# Editing a nanobody against an AMP-dependent synthetase and ligase

The target is an AMP-dependent synthetase and ligase from Nitrosopumilales, possibly a single domain of it.

Target sequence: MLSYLNKKISDAASIAIPDDITGEAIVVFFVSDVSEKLPVSEISDYVAEKIGKLARPKLLFQLSDLPKTRTGKIMRRLLKSKLLGDDLGDLSSLENPDVLDEIEKLS

Starting nanobody, numbered sequentially along the chain: DVQLVESGGGVVQPGGSLRLSCVASGYTDSVAYMGWYRQAPGKEREKVAHILSGRTKFYADSAKGRFTISRDESKNTVYLQMNSLRPEDTAAYYCRAQPEFQITAYWGQGTLVTVSS

All structures and statements about binding here come from computation, not from experimental measurement.

## Round 1: Ser53→Ile and Gly54→Ser

With Ser53→Ile and Gly54→Ser in CDR2, the nanobody scores far below the starting design, which remains the incumbent. Originally, Ser53 hydrogen-bonds to target Asp19, and Gly54 grazes that residue and its neighbour Asp20. The variant cannot be placed reliably on the target. Isoleucine has no hydroxyl to offer, and serine may restrict a backbone that needs glycine's freedom, but the two effects cannot be separated.

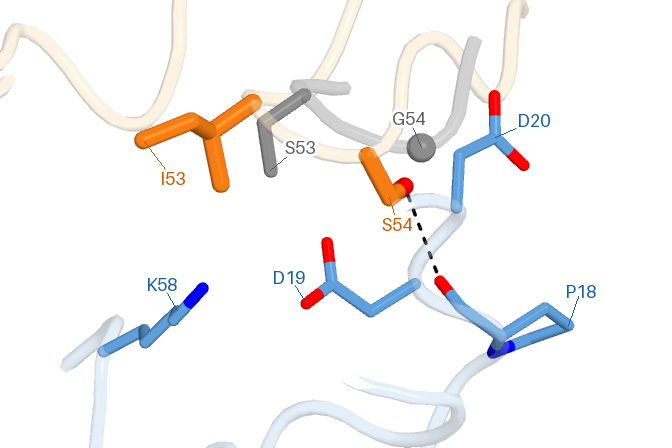
Ser53→Ile and Gly54→Ser near target Asp19 and Asp20, with old side chains in gray, new ones in orange and target residues in blue. These views use one predicted model apiece and draw its polar contacts as dashes; some don't hold up in repeat predictions, and the text doesn't count them.

## Round 2: Arg96→Asp

Arg96→Asp, in CDR3, ranks far worse than the incumbent and is dropped. The arginine only brushes target Phe61 and Leu106, yet without it the predicted complex becomes uncertain. Such light contacts do not explain the loss. Exchanging a long positive side chain for a short negative one may disturb the loop or the local charge balance.

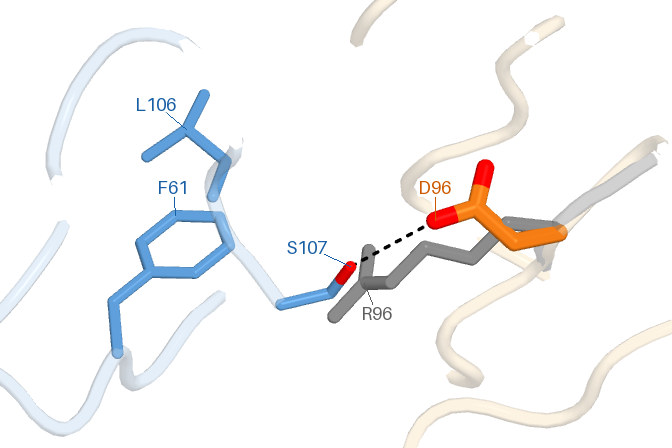
Arg96→Asp beside target Phe61, Leu106 and Ser107.

## Round 3: Leu52→Asn, Ser53→Thr and Gly54→Ser

Three CDR2 edits, Leu52→Asn, Ser53→Thr and Gly54→Ser, put the variant far below the incumbent. No dependable binding geometry emerges. Leu52 lies at the edge of a hydrophobic patch formed by target Ile17, Leu59 and Leu83, probably a poor setting for asparagine. Threonine retains a hydroxyl at 53, but this variant shares Gly54→Ser with round 1, which casts suspicion on that edit.

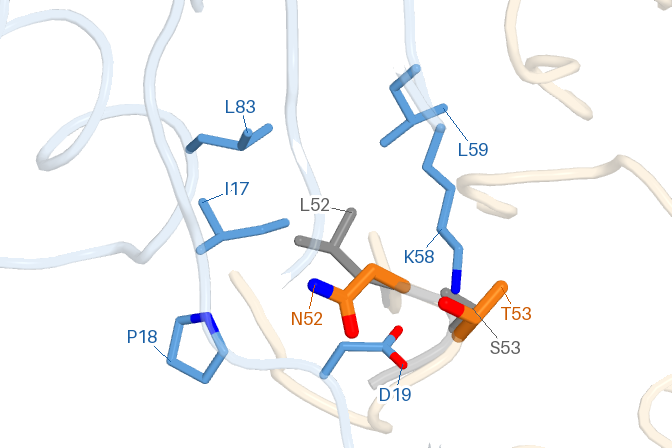
Leu52→Asn and Ser53→Thr laid onto the earlier design's pose, near target Ile17, Asp19, Leu59 and Leu83.

## Round 4: Gly54→Asn and Arg96→Phe

Pairing Gly54→Asn in CDR2 with Arg96→Phe in CDR3 gives a design predicted to bind far more weakly. Its position on the target is unresolved. Both original residues make only marginal contacts, the glycine with target Asp19 and Asp20 and the arginine with target Phe61 and Leu106. Either may matter more for loop shape than for direct contact.

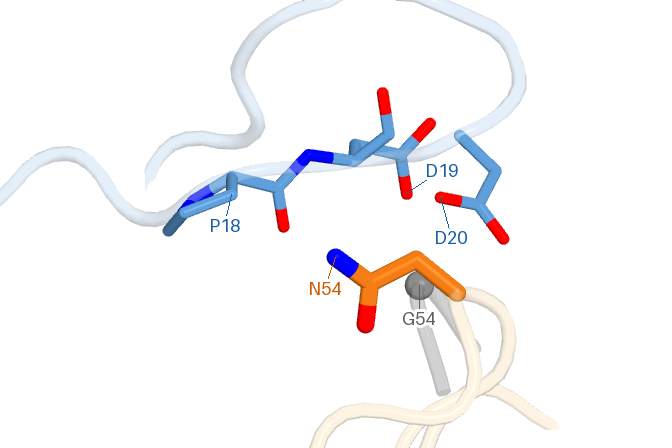
Gly54→Asn laid onto the earlier design's pose, beside target Pro18, Asp19 and Asp20.

## Round 5: Phe58→Leu

After Phe58→Leu in CDR2, the design scores about level with the incumbent, which stays in place. Phenylalanine rests against target Gly85 and Glu104, whereas the smaller leucine keeps only the Gly85 contact. The ring's extra reach apparently contributes little here.

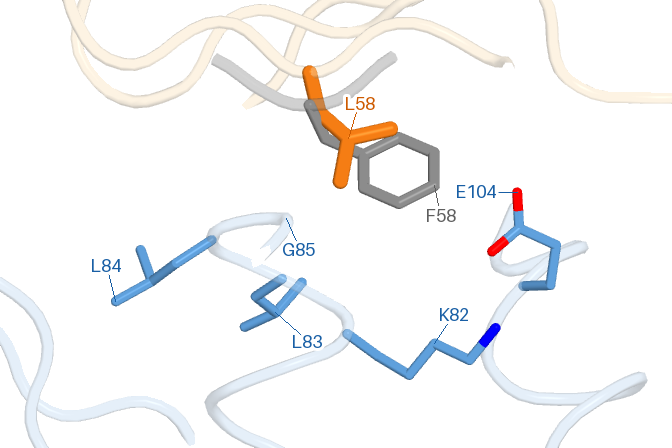
Phe58→Leu near target Gly85 and Glu104.

## Round 6: Leu52→Ser and Gln102→Asn

Leu52→Ser in CDR2 and Gln102→Asn in CDR3 together rank far worse, and neither is kept. The model finds no convincing arrangement of the complex. Gln102 only skims target Val40 and Leu60, while serine, like asparagine before it, puts a polar group beside the target's hydrophobic patch. That mismatch is a plausible cause, though not an isolated one.

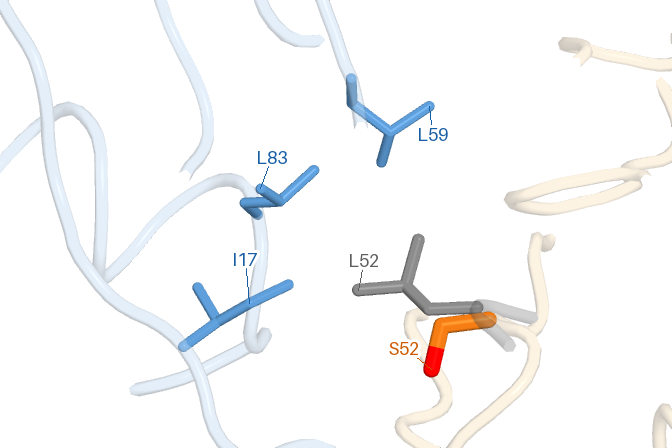
Leu52→Ser laid onto the earlier design's pose, near target Ile17, Leu59 and Leu83.

## Round 7: Leu52→Ile

Leu52→Ile, in CDR2, scores above the incumbent and replaces it. Where leucine merely brushes the hydrophobic patch, isoleucine settles against target Ile17 and Leu59. Elsewhere, nanobody Tyr37 gains contact with target Lys105, and nanobody Arg55 with target Asp20. The two isomers have the same size and similar hydrophobicity, so branching closer to the backbone probably gives a better fit.

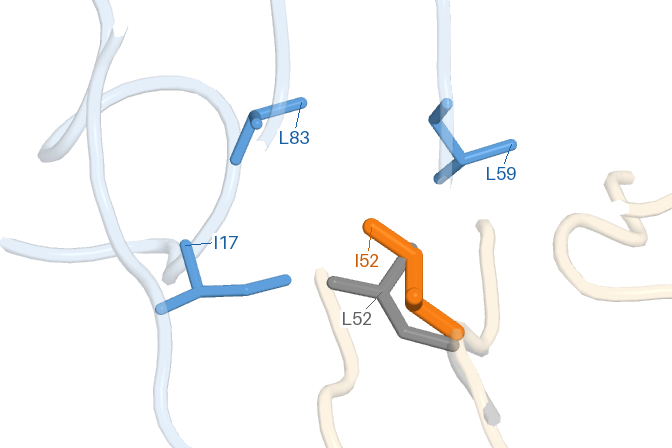
Leu52→Ile against target Ile17, Leu59 and Leu83.

## Round 8: Ser53→Pro, Lys57→Thr and Ile103→Val

Combining Ser53→Pro and Lys57→Thr in CDR2 with Ile103→Val in CDR3 ranks better, and all three pass into the new incumbent. Proline trades the hydrogen bond to target Asp19 for packing against target Ile17, Asp19 and Lys58, and may stiffen the loop. Thr57, like the lysine, stays peripheral, near target Leu84. Valine keeps target Phe30 and Leu60 but no longer reaches Lys37, Leu38 or Ile43.

Nanobody Tyr33 and Ile52 also lose packing with target Leu59, as does nanobody Arg55 with target Asp20. No single edit can be credited, but the serine's hydrogen bond is evidently dispensable in this combination.

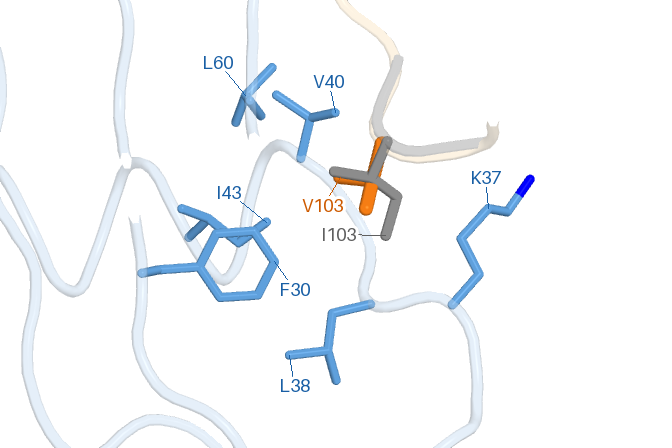
Ile103→Val among target Phe30, Lys37, Leu38, Ile43 and Leu60.

## Round 9: Ile52→Trp, Gly54→Leu and Thr56→Leu

Ile52→Trp, Gly54→Leu and Thr56→Leu, all in CDR2, send the design far below the incumbent. The variant has no trustworthy docked structure. In the incumbent, Ile52 lies against target Ile17 and Leu83, Gly54 skirts target Pro18 to Asp20, and Thr56 meets target Leu84. Enlarging all three probably crowds the loop.

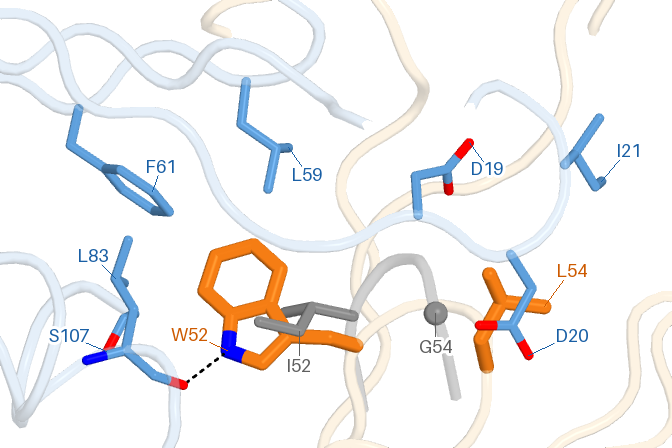
Ile52→Trp and Gly54→Leu with target Asp19, Asp20, Leu59 and Leu83.

## Round 10: Tyr33→Leu, Ile52→Trp and Thr56→Met

A variant carrying Tyr33→Leu in CDR1 with Ile52→Trp and Thr56→Met in CDR2 is predicted to bind far more weakly. Its placement is again uncertain. At this stage Tyr33 contacts target Phe61 and hydrogen-bonds to the backbone of target Ser107, a bond leucine's side chain cannot make. Tryptophan at 52 and a longer side chain at 56 recur from round 9, so excess bulk is another candidate cause.

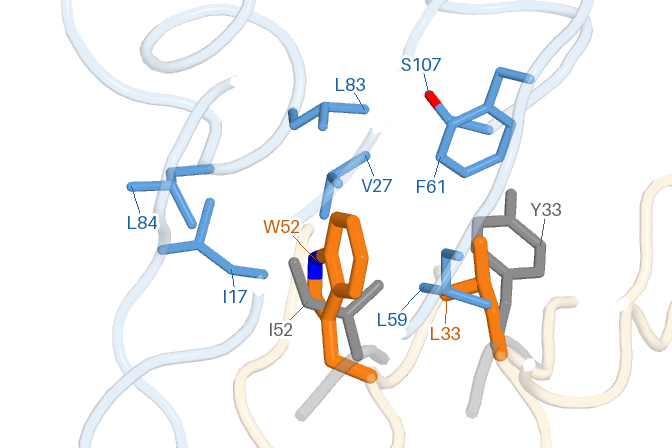
Tyr33→Leu and Ile52→Trp near target Ile17, Phe61, Leu83 and Ser107.

## Round 11: Arg55→Tyr and Thr57→Glu

The CDR2 pair Arg55→Tyr and Thr57→Glu ranks far worse and is discarded. The prediction does not settle on a credible complex. Arg55 forms a salt bridge with target Asp20, which tyrosine cannot replace, while Thr57 only grazes target Leu84. Both edits make the loop more negative, which likely suits the target's acidic Asp19 and Asp20 poorly.

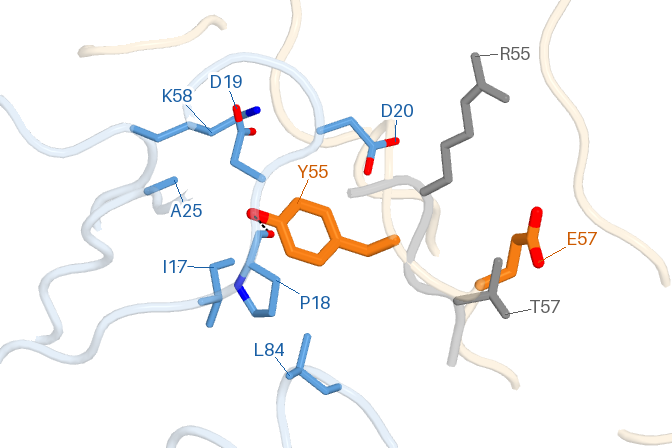
Arg55→Tyr and Thr57→Glu with target Asp19, Asp20 and Leu84.

## Round 12: Tyr33→Met, Phe58→Leu and Glu100→Arg

With one edit per CDR, Tyr33→Met, Phe58→Leu and Glu100→Arg, the nanobody scores far below the incumbent. No reliable interface is predicted. Phe58→Leu was neutral alone on an earlier design, so the other two are likelier causes. Methionine removes the ring beside target Phe61, and arginine replaces the salt bridge to target Lys58 with a potentially repulsive charge.

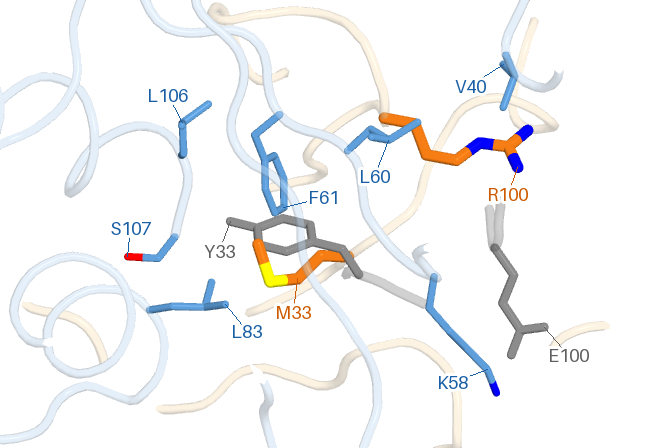
Tyr33→Met and Glu100→Arg near target Lys58, Phe61 and Ser107.

## Round 13: Thr56→Asn and Phe58→Ala

Thr56→Asn and Phe58→Ala, both in CDR2, yield a design predicted to bind more tightly, and it becomes the incumbent. Asparagine preserves the contact with target Leu84 and adds a hydrogen bond to the backbone of target Pro18. Alanine gives up the ring's packing and only skims target Lys82 to Gly85.

Nanobody Lys47 gains a salt bridge with target Glu104, and nanobody Ile52 regains target Leu59. Meanwhile, nanobody Pro53 and Val103 lose packing with target Asp19 and Leu60, respectively. The new hydrogen bond may contribute, but neither edit is tested alone.

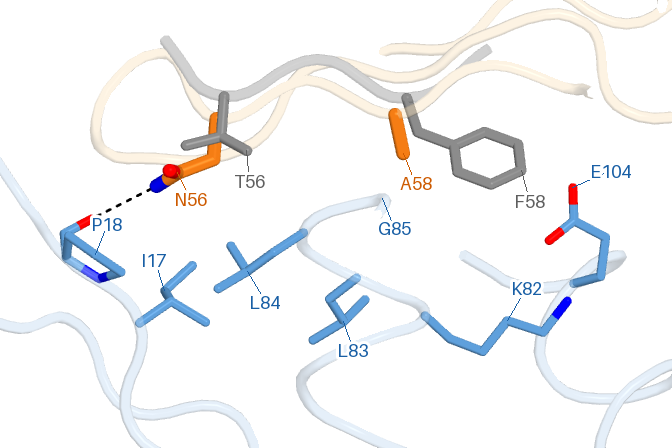
Thr56→Asn and Phe58→Ala with target Pro18, Leu84, Gly85 and Glu104.

## Round 14: Ala58→Tyr and Thr104→Glu

Ala58→Tyr in CDR2 plus Thr104→Glu in CDR3 scores above the incumbent, and both are carried forward. Tyrosine restores ring contacts with target Gly85 and Glu104 and adds a hydrogen bond to the latter. The nanobody's own new Glu104 turns threonine's hydrogen bond with target Lys37 into a salt bridge with added packing. Either complementary pairing could explain the gain.

Nanobody Phe101 shifts its packing from target Lys58 to Val40 and Leu60, and framework Trp107 reaches target Ser107. Nanobody Lys47 loses its recent salt bridge.

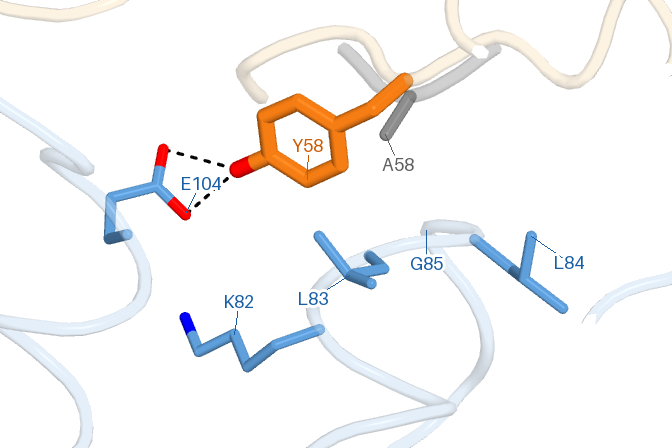
Ala58→Tyr beside target Gly85 and Glu104.

## Round 15: Tyr58→Ala, Glu100→Tyr and Phe101→Tyr

Tyr58→Ala in CDR2, with Glu100→Tyr and Phe101→Tyr in CDR3, ranks worse, so the incumbent stands. Alanine forfeits the hydrogen bond to target Glu104, and Tyr100 touches target Lys58 without a salt bridge. Tyr101 keeps the backbone hydrogen bond to that lysine and now packs against it, but loses target Val40 and Leu60. The nanobody's Trp107 contact also disappears.

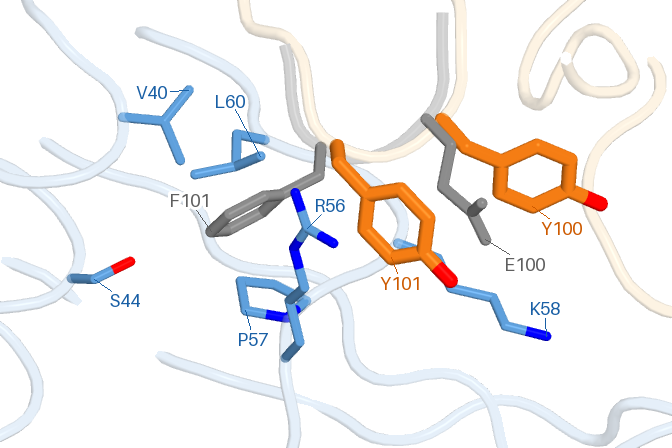
Glu100→Tyr and Phe101→Tyr near target Val40, Lys58 and Leu60.

## Round 16: Glu100→Tyr and Phe101→Tyr

Even with nanobody Tyr58 retained, Glu100→Tyr and Phe101→Tyr score below the incumbent. The same CDR3 contacts vanish: the salt bridge to target Lys58 and the packing against target Val40 and Leu60. This pair is therefore enough to lower the ranking. The missing charge, a hydroxyl ill suited to hydrophobic neighbours, or both may be responsible.

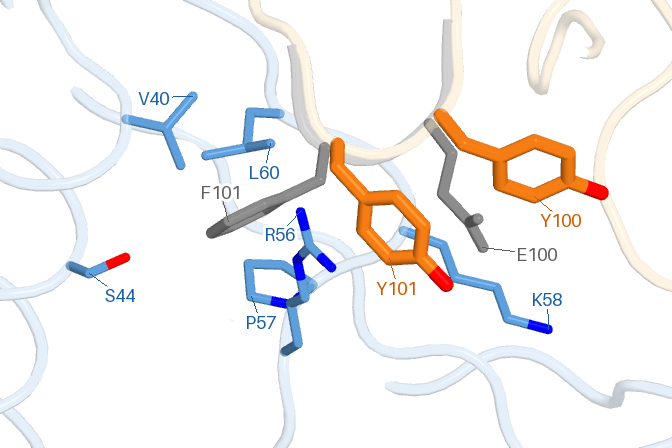
Glu100→Tyr and Phe101→Tyr with target Val40, Arg56, Pro57, Lys58 and Leu60.

## Round 17: Tyr33→Ser, Asn56→Thr and Glu100→Lys

Tyr33→Ser in CDR1, Asn56→Thr in CDR2 and Glu100→Lys in CDR3 rank far worse than the incumbent. The complex cannot be modelled with confidence. Threonine replaces the residue that hydrogen-bonds to target Pro18, but earlier incumbents tolerated it. Losing the ring beside target Phe61 and placing a positive charge by target Lys58 seem the likelier problems, as in round 12.

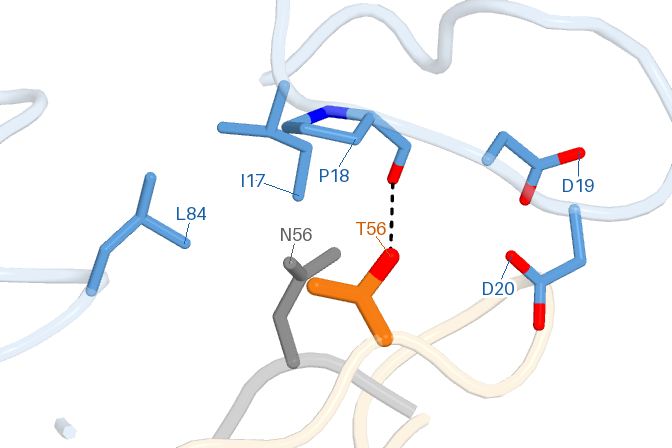
Asn56→Thr near target Pro18 and Leu84.

## The final design

The best design is the incumbent from round 14, carrying Leu52→Ile, Ser53→Pro, Thr56→Asn, Lys57→Thr, Phe58→Tyr, Ile103→Val and Thr104→Glu. It ranks far better than the start, and its interface is predicted with confidence.

Final sequence: DVQLVESGGGVVQPGGSLRLSCVASGYTDSVAYMGWYRQAPGKEREKVAHIIPGRNTYYADSAKGRFTISRDESKNTVYLQMNSLRPEDTAAYYCRAQPEFQVEAYWGQGTLVTVSS

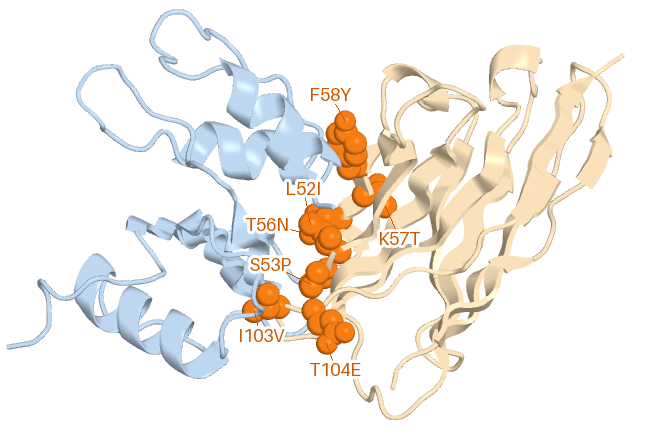
The whole final complex, with the target in pale blue, the nanobody in pale orange and side chains that differ from the start as orange spheres.

## What this target wants from a binder

In CDR2, the predictions favor a compact hydrophobic residue at 52, facing target Ile17 and Leu59. Isoleucine there is the only gain traced to a single edit. The best design surrounds it with His50, Pro53, Gly54 and Asn56, with the histidine and asparagine hydrogen-bonding to the target's backbone. Position 58 is tolerant, though tyrosine offers a hydrogen bond to target Glu104.

The favored charges complement the target's: nanobody Arg55 meets target Asp20, while nanobody Glu44, Glu100 and Glu104 meet target Lys105, Lys58 and Lys37. Nanobody Tyr33, Phe101 and Val103 cover hydrophobic target residues, including Phe61, Val40, Leu60 and Phe30. Nanobody Gln98 and Phe101 also bond to the target's backbone, as does Arg96 in the final model.

The predictions argue against aspartate at nanobody position 96, even though the starting arginine appears to touch little. They also disfavor replacing Gly54, Tyr33 or Arg55, putting a polar residue or tryptophan at 52, and removing or reversing the charge at 100, although those cautions rest on combined edits.